# Designing an antibody Fv against YhbY

The target is the ribosome assembly RNA-binding protein YhbY from Gammaproteobacteria.

Target sequence: MSLQARERRNLRRVGHHLDPVVTIGDGGVSDGVIAETNRALKDHELIKVRLPAVEREDRRALADALCAACRAELVQSIGRIVLIYRAAAEPDPNKSNVLRHQLAR

Starting Fv, numbered sequentially along each chain: VH: EVQLVESGPGLVQPSQSLSITCTVSGFSLEDFSVHWVRQSPGKGLEWLGVIWNDGYTDYNAAFISRLSITKDNSKSQVFFKMNSLQPNDTAVYYCDRMLDGGYKESYWGQGTLVTVSA VL: DVLMTQSPLSLPVSLGDQASISCRSSQTLTISPEFQFLEWYLQKPGQSPKLLIYKVSNRLYGVPDRFSGSGSGTDFTLKISRVEAEDLGVYYCFQDVSESRTFGGGTKLEIK

This is the structural model for those sequences.
Amino acid sequence: MSLQARERRNLRRVGHHLDPVVTIGDGGVSDGVIAETNRALKDHELIKVRLPAVEREDRRALADALCAACRAELVQSIGRIVLIYRAAAEPDPNKSNVLRHQLAR
Amino acid sequence: EVQLVESGPGLVQPSQSLSITCTVSGFSLEDFSVHWVRQSPGKGLEWLGVIWNDGYTDYNAAFISRLSITKDNSKSQVFFKMNSLQPNDTAVYYCDRMLDGGYKESYWGQGTLVTVSA
Amino acid sequence: DVLMTQSPLSLPVSLGDQASISCRSSQTLTISPEFQFLEWYLQKPGQSPKLLIYKVSNRLYGVPDRFSGSGSGTDFTLKISRVEAEDLGVYYCFQDVSESRTFGGGTKLEIK
Repeated sequence: MSLQARERRNLRRVGHHLDPVVTIGDGGVSDGVIAETNRALKDHELIKVRLPAVEREDRRALADALCAACRAELVQSIGRIVLIYRAAAEPDPNKSNVLRHQLAR
Repeated sequence: EVQLVESGPGLVQPSQSLSITCTVSGFSLEDFSVHWVRQSPGKGLEWLGVIWNDGYTDYNAAFISRLSITKDNSKSQVFFKMNSLQPNDTAVYYCDRMLDGGYKESYWGQGTLVTVSA
Repeated sequence: DVLMTQSPLSLPVSLGDQASISCRSSQTLTISPEFQFLEWYLQKPGQSPKLLIYKVSNRLYGVPDRFSGSGSGTDFTLKISRVEAEDLGVYYCFQDVSESRTFGGGTKLEIK
């Protein structure tokens, strides 16, 4: 499902200050990275992922592959960092970056 | 080395439009956003708006009706246009690359003075 | 909009003194401990503002440890433990929590 413009804008605002919590290394979008990303999305809904130091086209391919594998929306790219989003079925108000900022869904 | 440099007209007459160009180096506009801030004696520092790296813009509500920010990624230039200037729009105008959680860095241009004649 | 009120407007000091600058917001800036996006800037004469402190208390790389930030909710403080000549100028707080982004009115740190 595609995010509406207002939702995307609000997610950018909250996400701008987040530190990355997942790093894609030399193995690319491995099963381990996918599992770690899914766990972080379940907990936080909105996260940053650090991409490897490769060309922009390759970074975009990695981001798209991760988002497809995790059923996440790509919200924003900032250098070698991507901000991705997936709503949790029952978000934890103590862990969700969205609920802690009380963002509209 | 990251740099941002503003280039503007200096003097603008009332009711006319202001155009400022921010030329960046040391980073790609496809990777980072650029913000605009002005500084005047009467109102101090005011955030005006941002163009995100994907081309979307957000504006200060007080300026949204007369402000347009665009860019040309291939030229490394961001374009600031503000319509219907009045004397209280006299200020130093800055472009900047603001702090991001993934990048603990902040860079400001030196600013360009714009005077709106009374 | 979130109004940011700084005090004092002018703070005369002697070199070596401790300085304390207050910033108060019209709405809470604290959503959670990780979401307190209050920044402090220093502007020296003839220069653009330079970021010193982000997220209330974190010094940007290269900022001396005599600068410390604290606070939460609507009340924030910047302290300088021993003022040096290079610290003189105007200090601004800045919030980036709501959709509006606003600066405080400034505090001029100057020699008595």

Nothing here is measured: structures and effects on binding alike are a model's predictions.

## CDR-L1 and the target's C-terminal helix

Problem. The mutant is light-chain I31->T + S32->D + S100->Q. I31 rests against target H101, S32 grazes target R100, and S100 has no lasting contact. Would you keep it or drop it?

Solution. Keep it; predicted binding improves, making this the best design so far. Light-chain T31 hydrogen-bonds to the backbone of target A104, and D32 replaces light-chain E34 in a salt bridge with target R100. Either may help, but neither is tested alone.

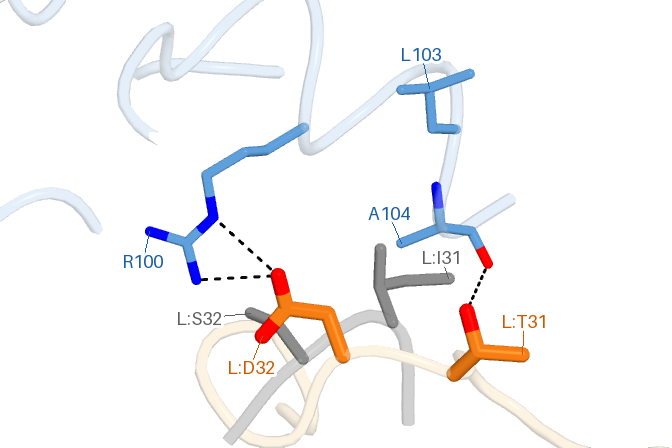
Light-chain I31->T + S32->D by target R100, L103 and A104, with the old binder overlaid on the new pose (old side chains gray, new orange, target blue). Only one of the repeated predictions is pictured each time, with dashes for its possible hydrogen bonds; the text counts only contacts that most of the models share.

## The heavy-chain loops and their neighbors

Problem. Take heavy-chain Y56->G + G101->P with light-chain R101->K. Y56 lies against target R12, G101 hydrogen-bonds backbone to backbone with target H16, and R101 sits near the like-charged target R13. Does this help or harm?

Solution. It harms predicted binding and is dropped. Heavy-chain G56 and light-chain K101 make no steady contact. Heavy-chain P101 touches target H17 but loses the backbone bond, plausibly because proline lacks an amide hydrogen.

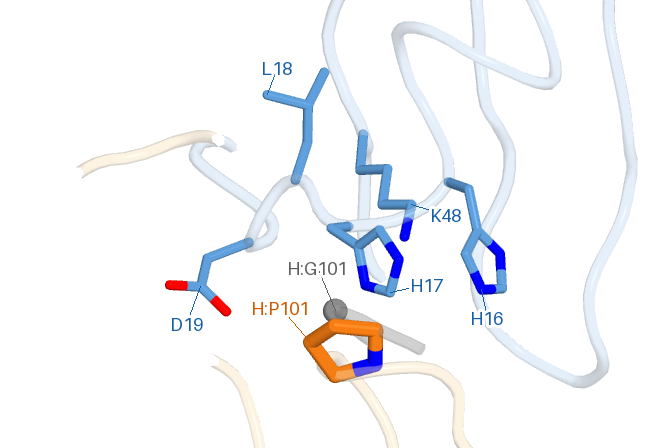
Heavy-chain G101->P by target H16, H17 and K48.

Problem. Heavy-chain S28 hydrogen-bonds to target R56. In what direction, if any, would S28->D move predicted binding?

Solution. It stays about level in the model, so serine remains. D28 forms a salt bridge with target R56, perhaps just trading one polar contact for another of similar worth.

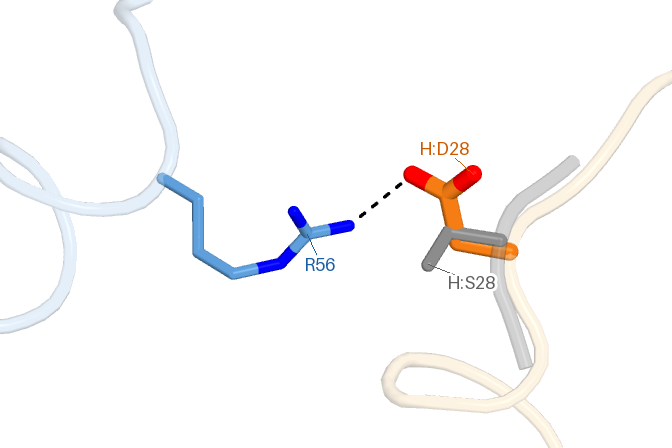
Heavy-chain S28->D by target R56.

Problem. Consider heavy-chain N53->S + D100->Y. N53 bonds to the backbone of target S77; D100 touches target H16 and I78 and pairs with K48. Does the binder become less sticky?

Solution. No, it is predicted to be stickier, and both mutations carry forward. S53 keeps the backbone bond. Y100 spreads across target H16, K48, Q76, I78 and I81 and hydrogen-bonds to Q76, while the heavy-chain G101 and G102 backbones gain bonds to target K48 and R50. Covering this partly hydrophobic patch probably outweighs the lost salt bridge, though the two mutations are not separated.

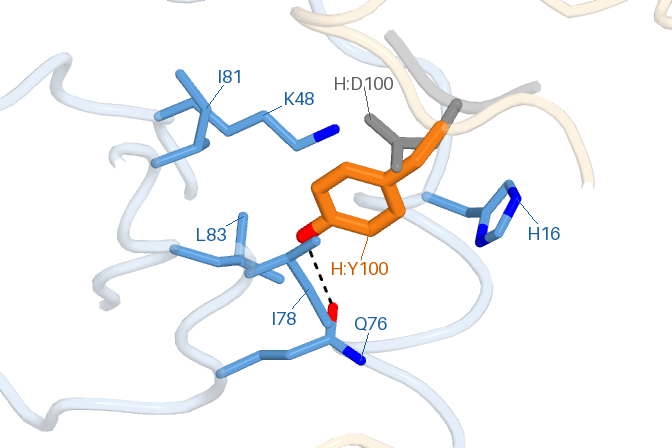
Heavy-chain D100->Y by target H16, K48, Q76, I78 and I81.

Problem. Heavy-chain Y100 now covers that patch. Does Y100->R make a better or a worse binder?

Solution. A far worse one, by prediction, so tyrosine stays. No reliable pose emerges, though a positive charge near target K48 is a plausible liability.

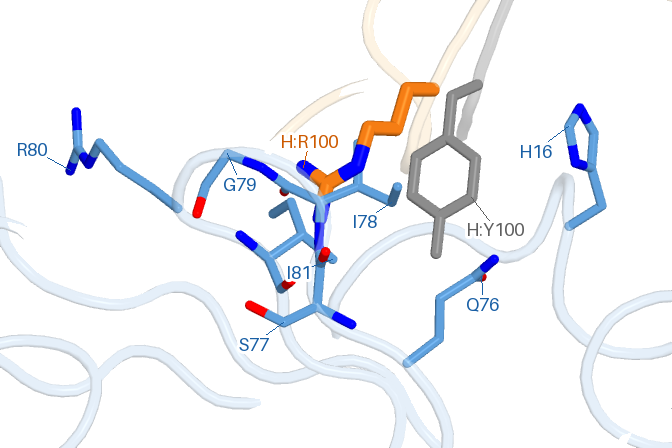
Heavy-chain Y100->R, overlaid on the earlier pose, by target H16, Q76 and I78.

Problem. Heavy-chain S53 and light-chain T31 bond to the target backbone at S77 and A104, respectively. True or false: heavy-chain S53->G + light-chain T31->D weakens predicted binding.

Solution. True; it is predicted to be much weaker, and the mutant is discarded. The model cannot place it with confidence, so contacts cannot show which mutation is responsible.

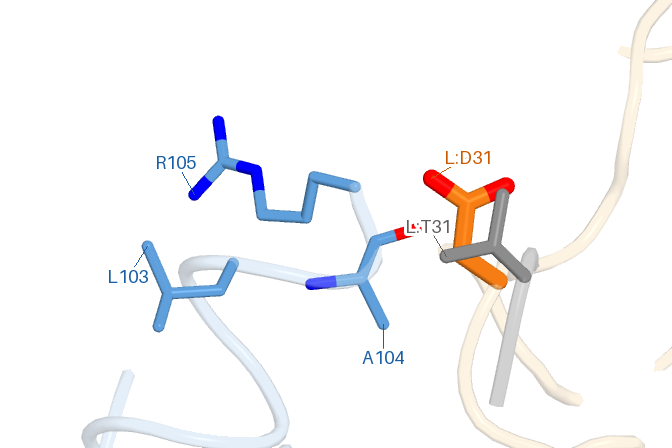
Light-chain T31->D, overlaid on the earlier pose, by target L103, A104 and R105.

## Arginines on the target's helices

Problem. Heavy-chain Y56 only brushes target R12 in the best design so far. Would you keep Y56->D or drop it?

Solution. Keep it; computed binding improves. D56 forms salt bridges with target R9 and R12, and heavy-chain W52 and D58 gain contacts with R12. A carboxylate likely suits these arginines better than a loosely placed ring.

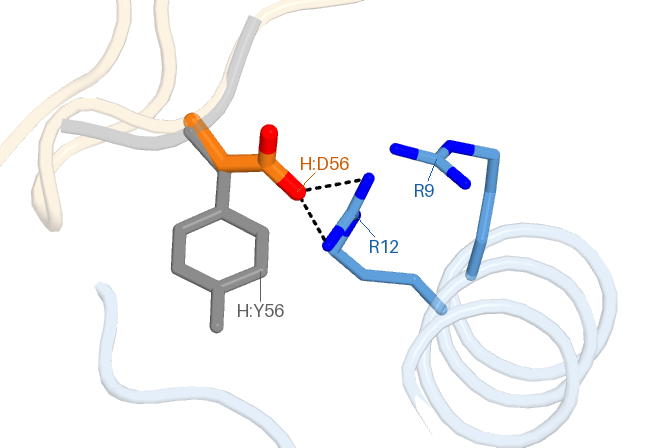
Heavy-chain Y56->D by target R9 and R12.

Problem. Heavy-chain S28 bonds to target R56, and Y100 covers the patch around target I78. Does S28->R + Y100->M help or harm?

Solution. It harms predicted binding greatly and is set aside. R28 brings a like charge beside target R56, and M100 retains only target H16 and I78. Repulsion and reduced coverage could both contribute.

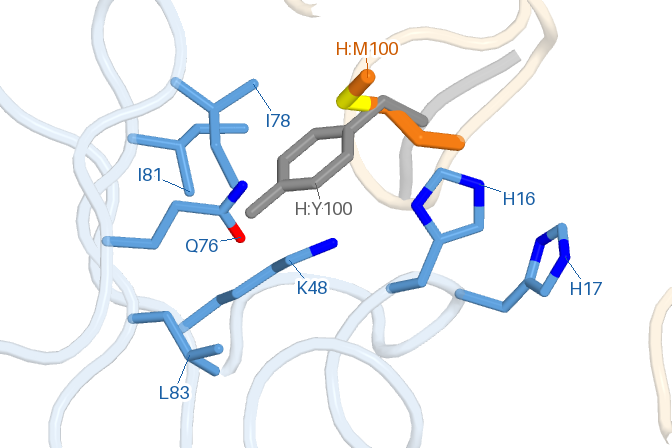
Heavy-chain Y100->M by target H16, Q76 and I78.

## The CDR3 loops, target histidines and nearby strands

Problem. Take heavy-chain Y100->F + Y103->W with light-chain V97->A. Y100 bonds to target Q76, Y103 touches target G79 and I81 and bonds to the R80 backbone, and V97 skims target R13. Which way, if any, does predicted binding move?

Solution. Sharply downward in the model, so none is kept. F100 reaches only target H16 and I78, W103 hardly meets the target, and A97 has no stable contact. Losing both tyrosine hydroxyls may matter, but the effects are entangled.

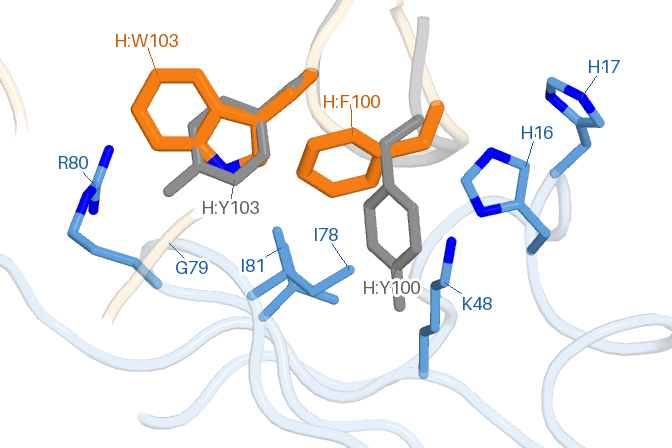
Heavy-chain Y100->F + Y103->W by target H16, I78, R80 and I81.

Problem. Light-chain D96 sits against target H17 and hydrogen-bonds to it. With D96->Y, does the binder become less sticky?

Solution. Yes, it is predicted to be far less sticky, and aspartate stays. The pose shifts, Y96 finds no steady partner, and light-chain F37 also loses target H17. The ring is probably too bulky for this polar site.

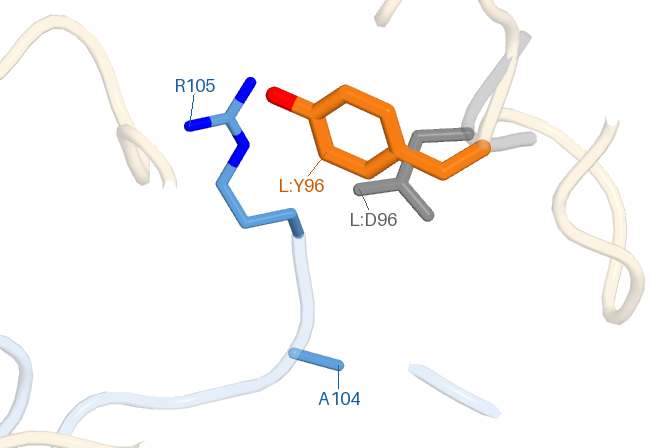
Light-chain D96->Y, with the old binder overlaid on the new pose and target A104 and R105 drawn.

Problem. Consider heavy-chain G101->P + Y103->F + K104->Q. The G101 backbone bonds to target H16 and K48, Y103 bonds to the target R80 backbone, and K104 grazes target D19. Is this a better or a worse binder?

Solution. It is predicted to be much worse and is dropped. Proline and phenylalanine each remove a hydrogen-bond donor, but without a trustworthy pose that explanation is a guess.

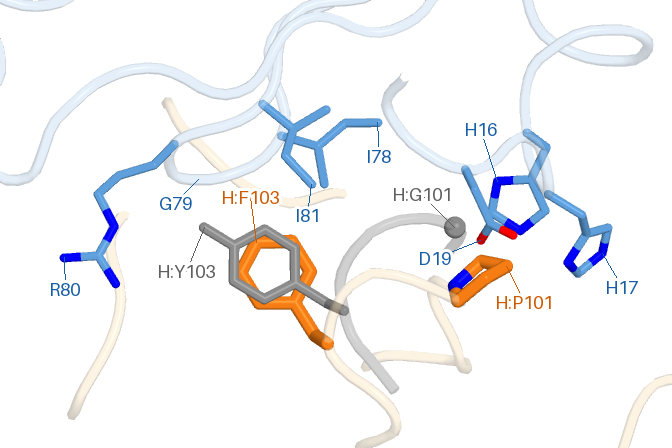
Heavy-chain G101->P + Y103->F by target H16, G79, R80 and I81.

Problem. Heavy-chain D31 forms salt bridges with target R56 and R59, while Y100 spans the patch around target I78. True or false: D31->Y + Y100->E weakens predicted binding.

Solution. True; modelled binding falls steeply, and neither is retained. Y31 lies against target R56, S77 and G79 but forfeits the salt bridges. E100 bonds to target H16 but misses K48, Q76 and I81. Each site seems to receive the chemistry that suits the other.

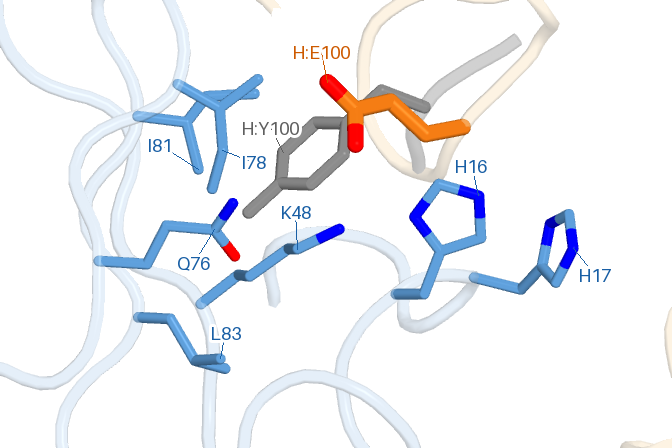
Heavy-chain Y100->E by target H16, K48, Q76 and I78.

Problem. Heavy-chain G101 uses its backbone to bond to target H16 and K48. Would you keep G101->S or drop it?

Solution. Drop it; predicted binding suffers badly. S101 bonds to target K48 and the L18 backbone, but the H16 bond disappears, as do backbone bonds from heavy-chain L99 to target H16 and heavy-chain G102 to target R50. Even a small side chain appears to disturb the loop.

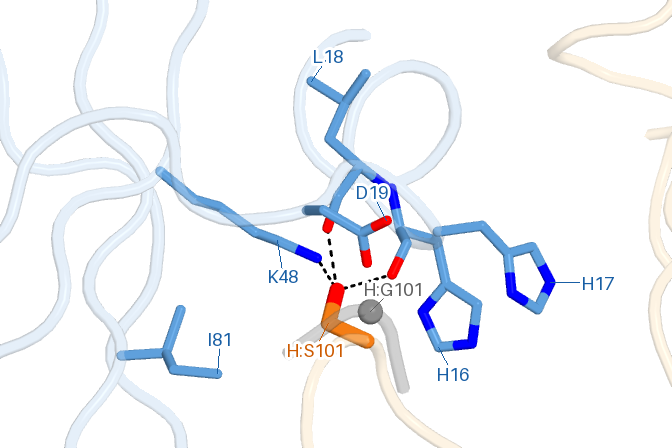
Heavy-chain G101->S by target H16, L18 and K48.

Problem. Take heavy-chain L99->I + Y100->N with light-chain F35->Y. The L99 backbone bonds to target H16, Y100 fills its patch, and F35 rests on target R100 and H101. Does this help or harm?

Solution. It severely harms computed binding and is rejected. I99 and Y35 preserve those contacts, and Y35 adds a bond to target N97. N100 touches only target H16, making it the likeliest cause, though it is not tested alone.

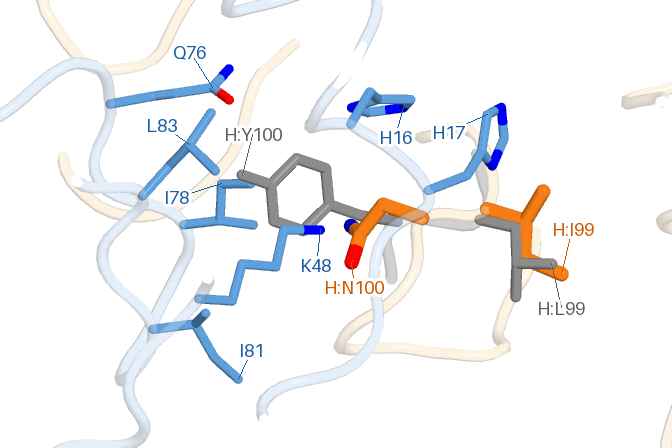
Heavy-chain L99->I + Y100->N by target H16, K48, Q76 and I78.

Problem. Heavy-chain G101->L puts a bulky side chain where glycine bonds to target H16 and K48. Where, if anywhere, does predicted binding move?

Solution. Far downward in the model, so glycine stays. L101 nestles against target H17 and L18 and keeps the K48 bond but, like serine and proline, loses the bond to H16. That bond may need a backbone shape that glycine adopts most easily.

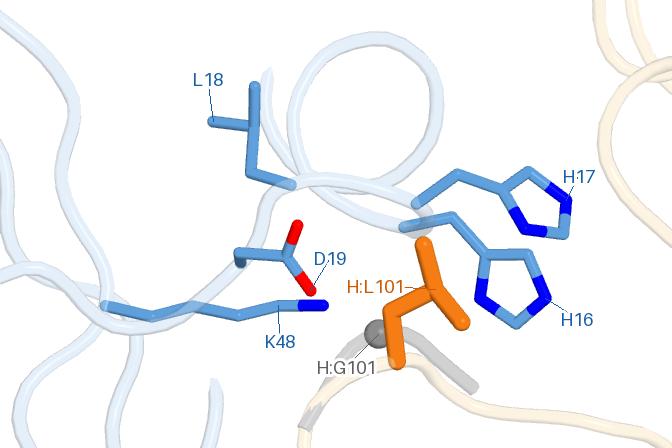
Heavy-chain G101->L by target H16, H17, L18 and K48.

Problem. Heavy-chain Y100 contacts target H16, K48, Q76, I78 and I81. Does Y100->W make the binder less sticky?

Solution. No, it is predicted to be about equally sticky, and tyrosine remains. W100 covers the same residues and also bonds to target Q76, suggesting that the site suits a large aromatic with a hydrogen-bonding group.

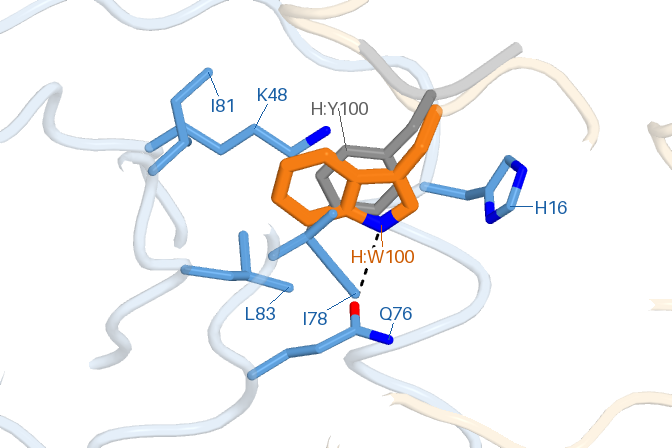
Heavy-chain Y100->W by target H16, K48, Q76, I78 and I81.

## CDR-L1 at target R100

Problem. Light-chain E34 leans on target R100. Does E34->G make a better or a worse binder?

Solution. Neither; predicted binding stays comparable, and the mutation is not adopted. G34 loses the contact, which probably matters little because light-chain D32 and F35 already engage that arginine.

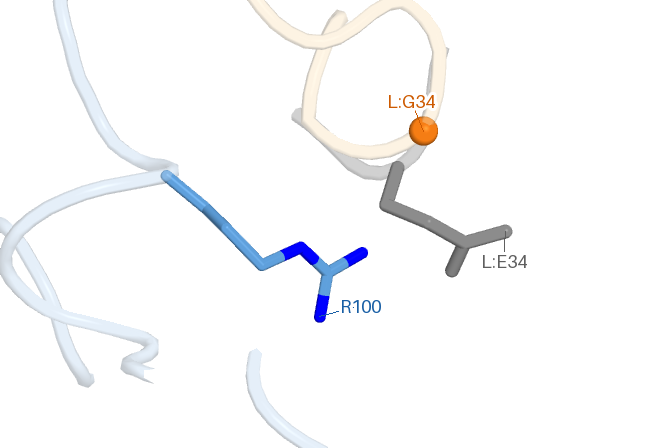
Light-chain E34->G by target R100.

## The whole interface

The best design overall combines heavy-chain N53->S + Y56->D + D100->Y with light-chain I31->T + S32->D + S100->Q. It is predicted to bind far better than the start, with a confidently modelled interface.

Final sequence: VH: EVQLVESGPGLVQPSQSLSITCTVSGFSLEDFSVHWVRQSPGKGLEWLGVIWSDGDTDYNAAFISRLSITKDNSKSQVFFKMNSLQPNDTAVYYCDRMLYGGYKESYWGQGTLVTVSA VL: DVLMTQSPLSLPVSLGDQASISCRSSQTLTTDPEFQFLEWYLQKPGQSPKLLIYKVSNRLYGVPDRFSGSGSGTDFTLKISRVEAEDLGVYYCFQDVSEQRTFGGGTKLEIK

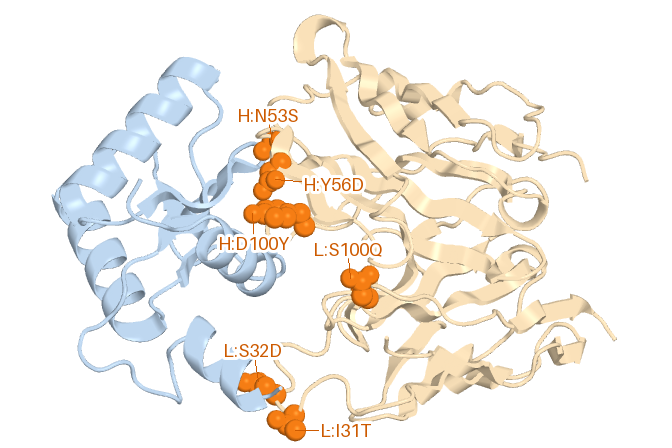
The final complex, with the target pale blue, the binder pale orange and side chains that differ from the start as orange spheres.

At the center, the predictions favor tyrosine or tryptophan at heavy-chain 100, covering target H16, K48, I78 and I81 and bonding to Q76. They favor glycine at heavy-chain 101 and aspartate at light-chain 96, facing target H16 and H17. Around this core they favor acids opposite arginines: heavy-chain D56 at target R9 and R12 and, on evidence from combined mutations only, heavy-chain D31 at target R56 and R59 and light-chain D32 at target R100. Heavy-chain S53 and Y103 and light-chain T31, which bond to the target backbone, have similarly indirect support.

An extra salt bridge need not improve predicted binding, as heavy-chain S28->D shows. The predictions argue against nonaromatic residues at heavy-chain 100, side chains at heavy-chain 101 and a bulky ring at light-chain 96.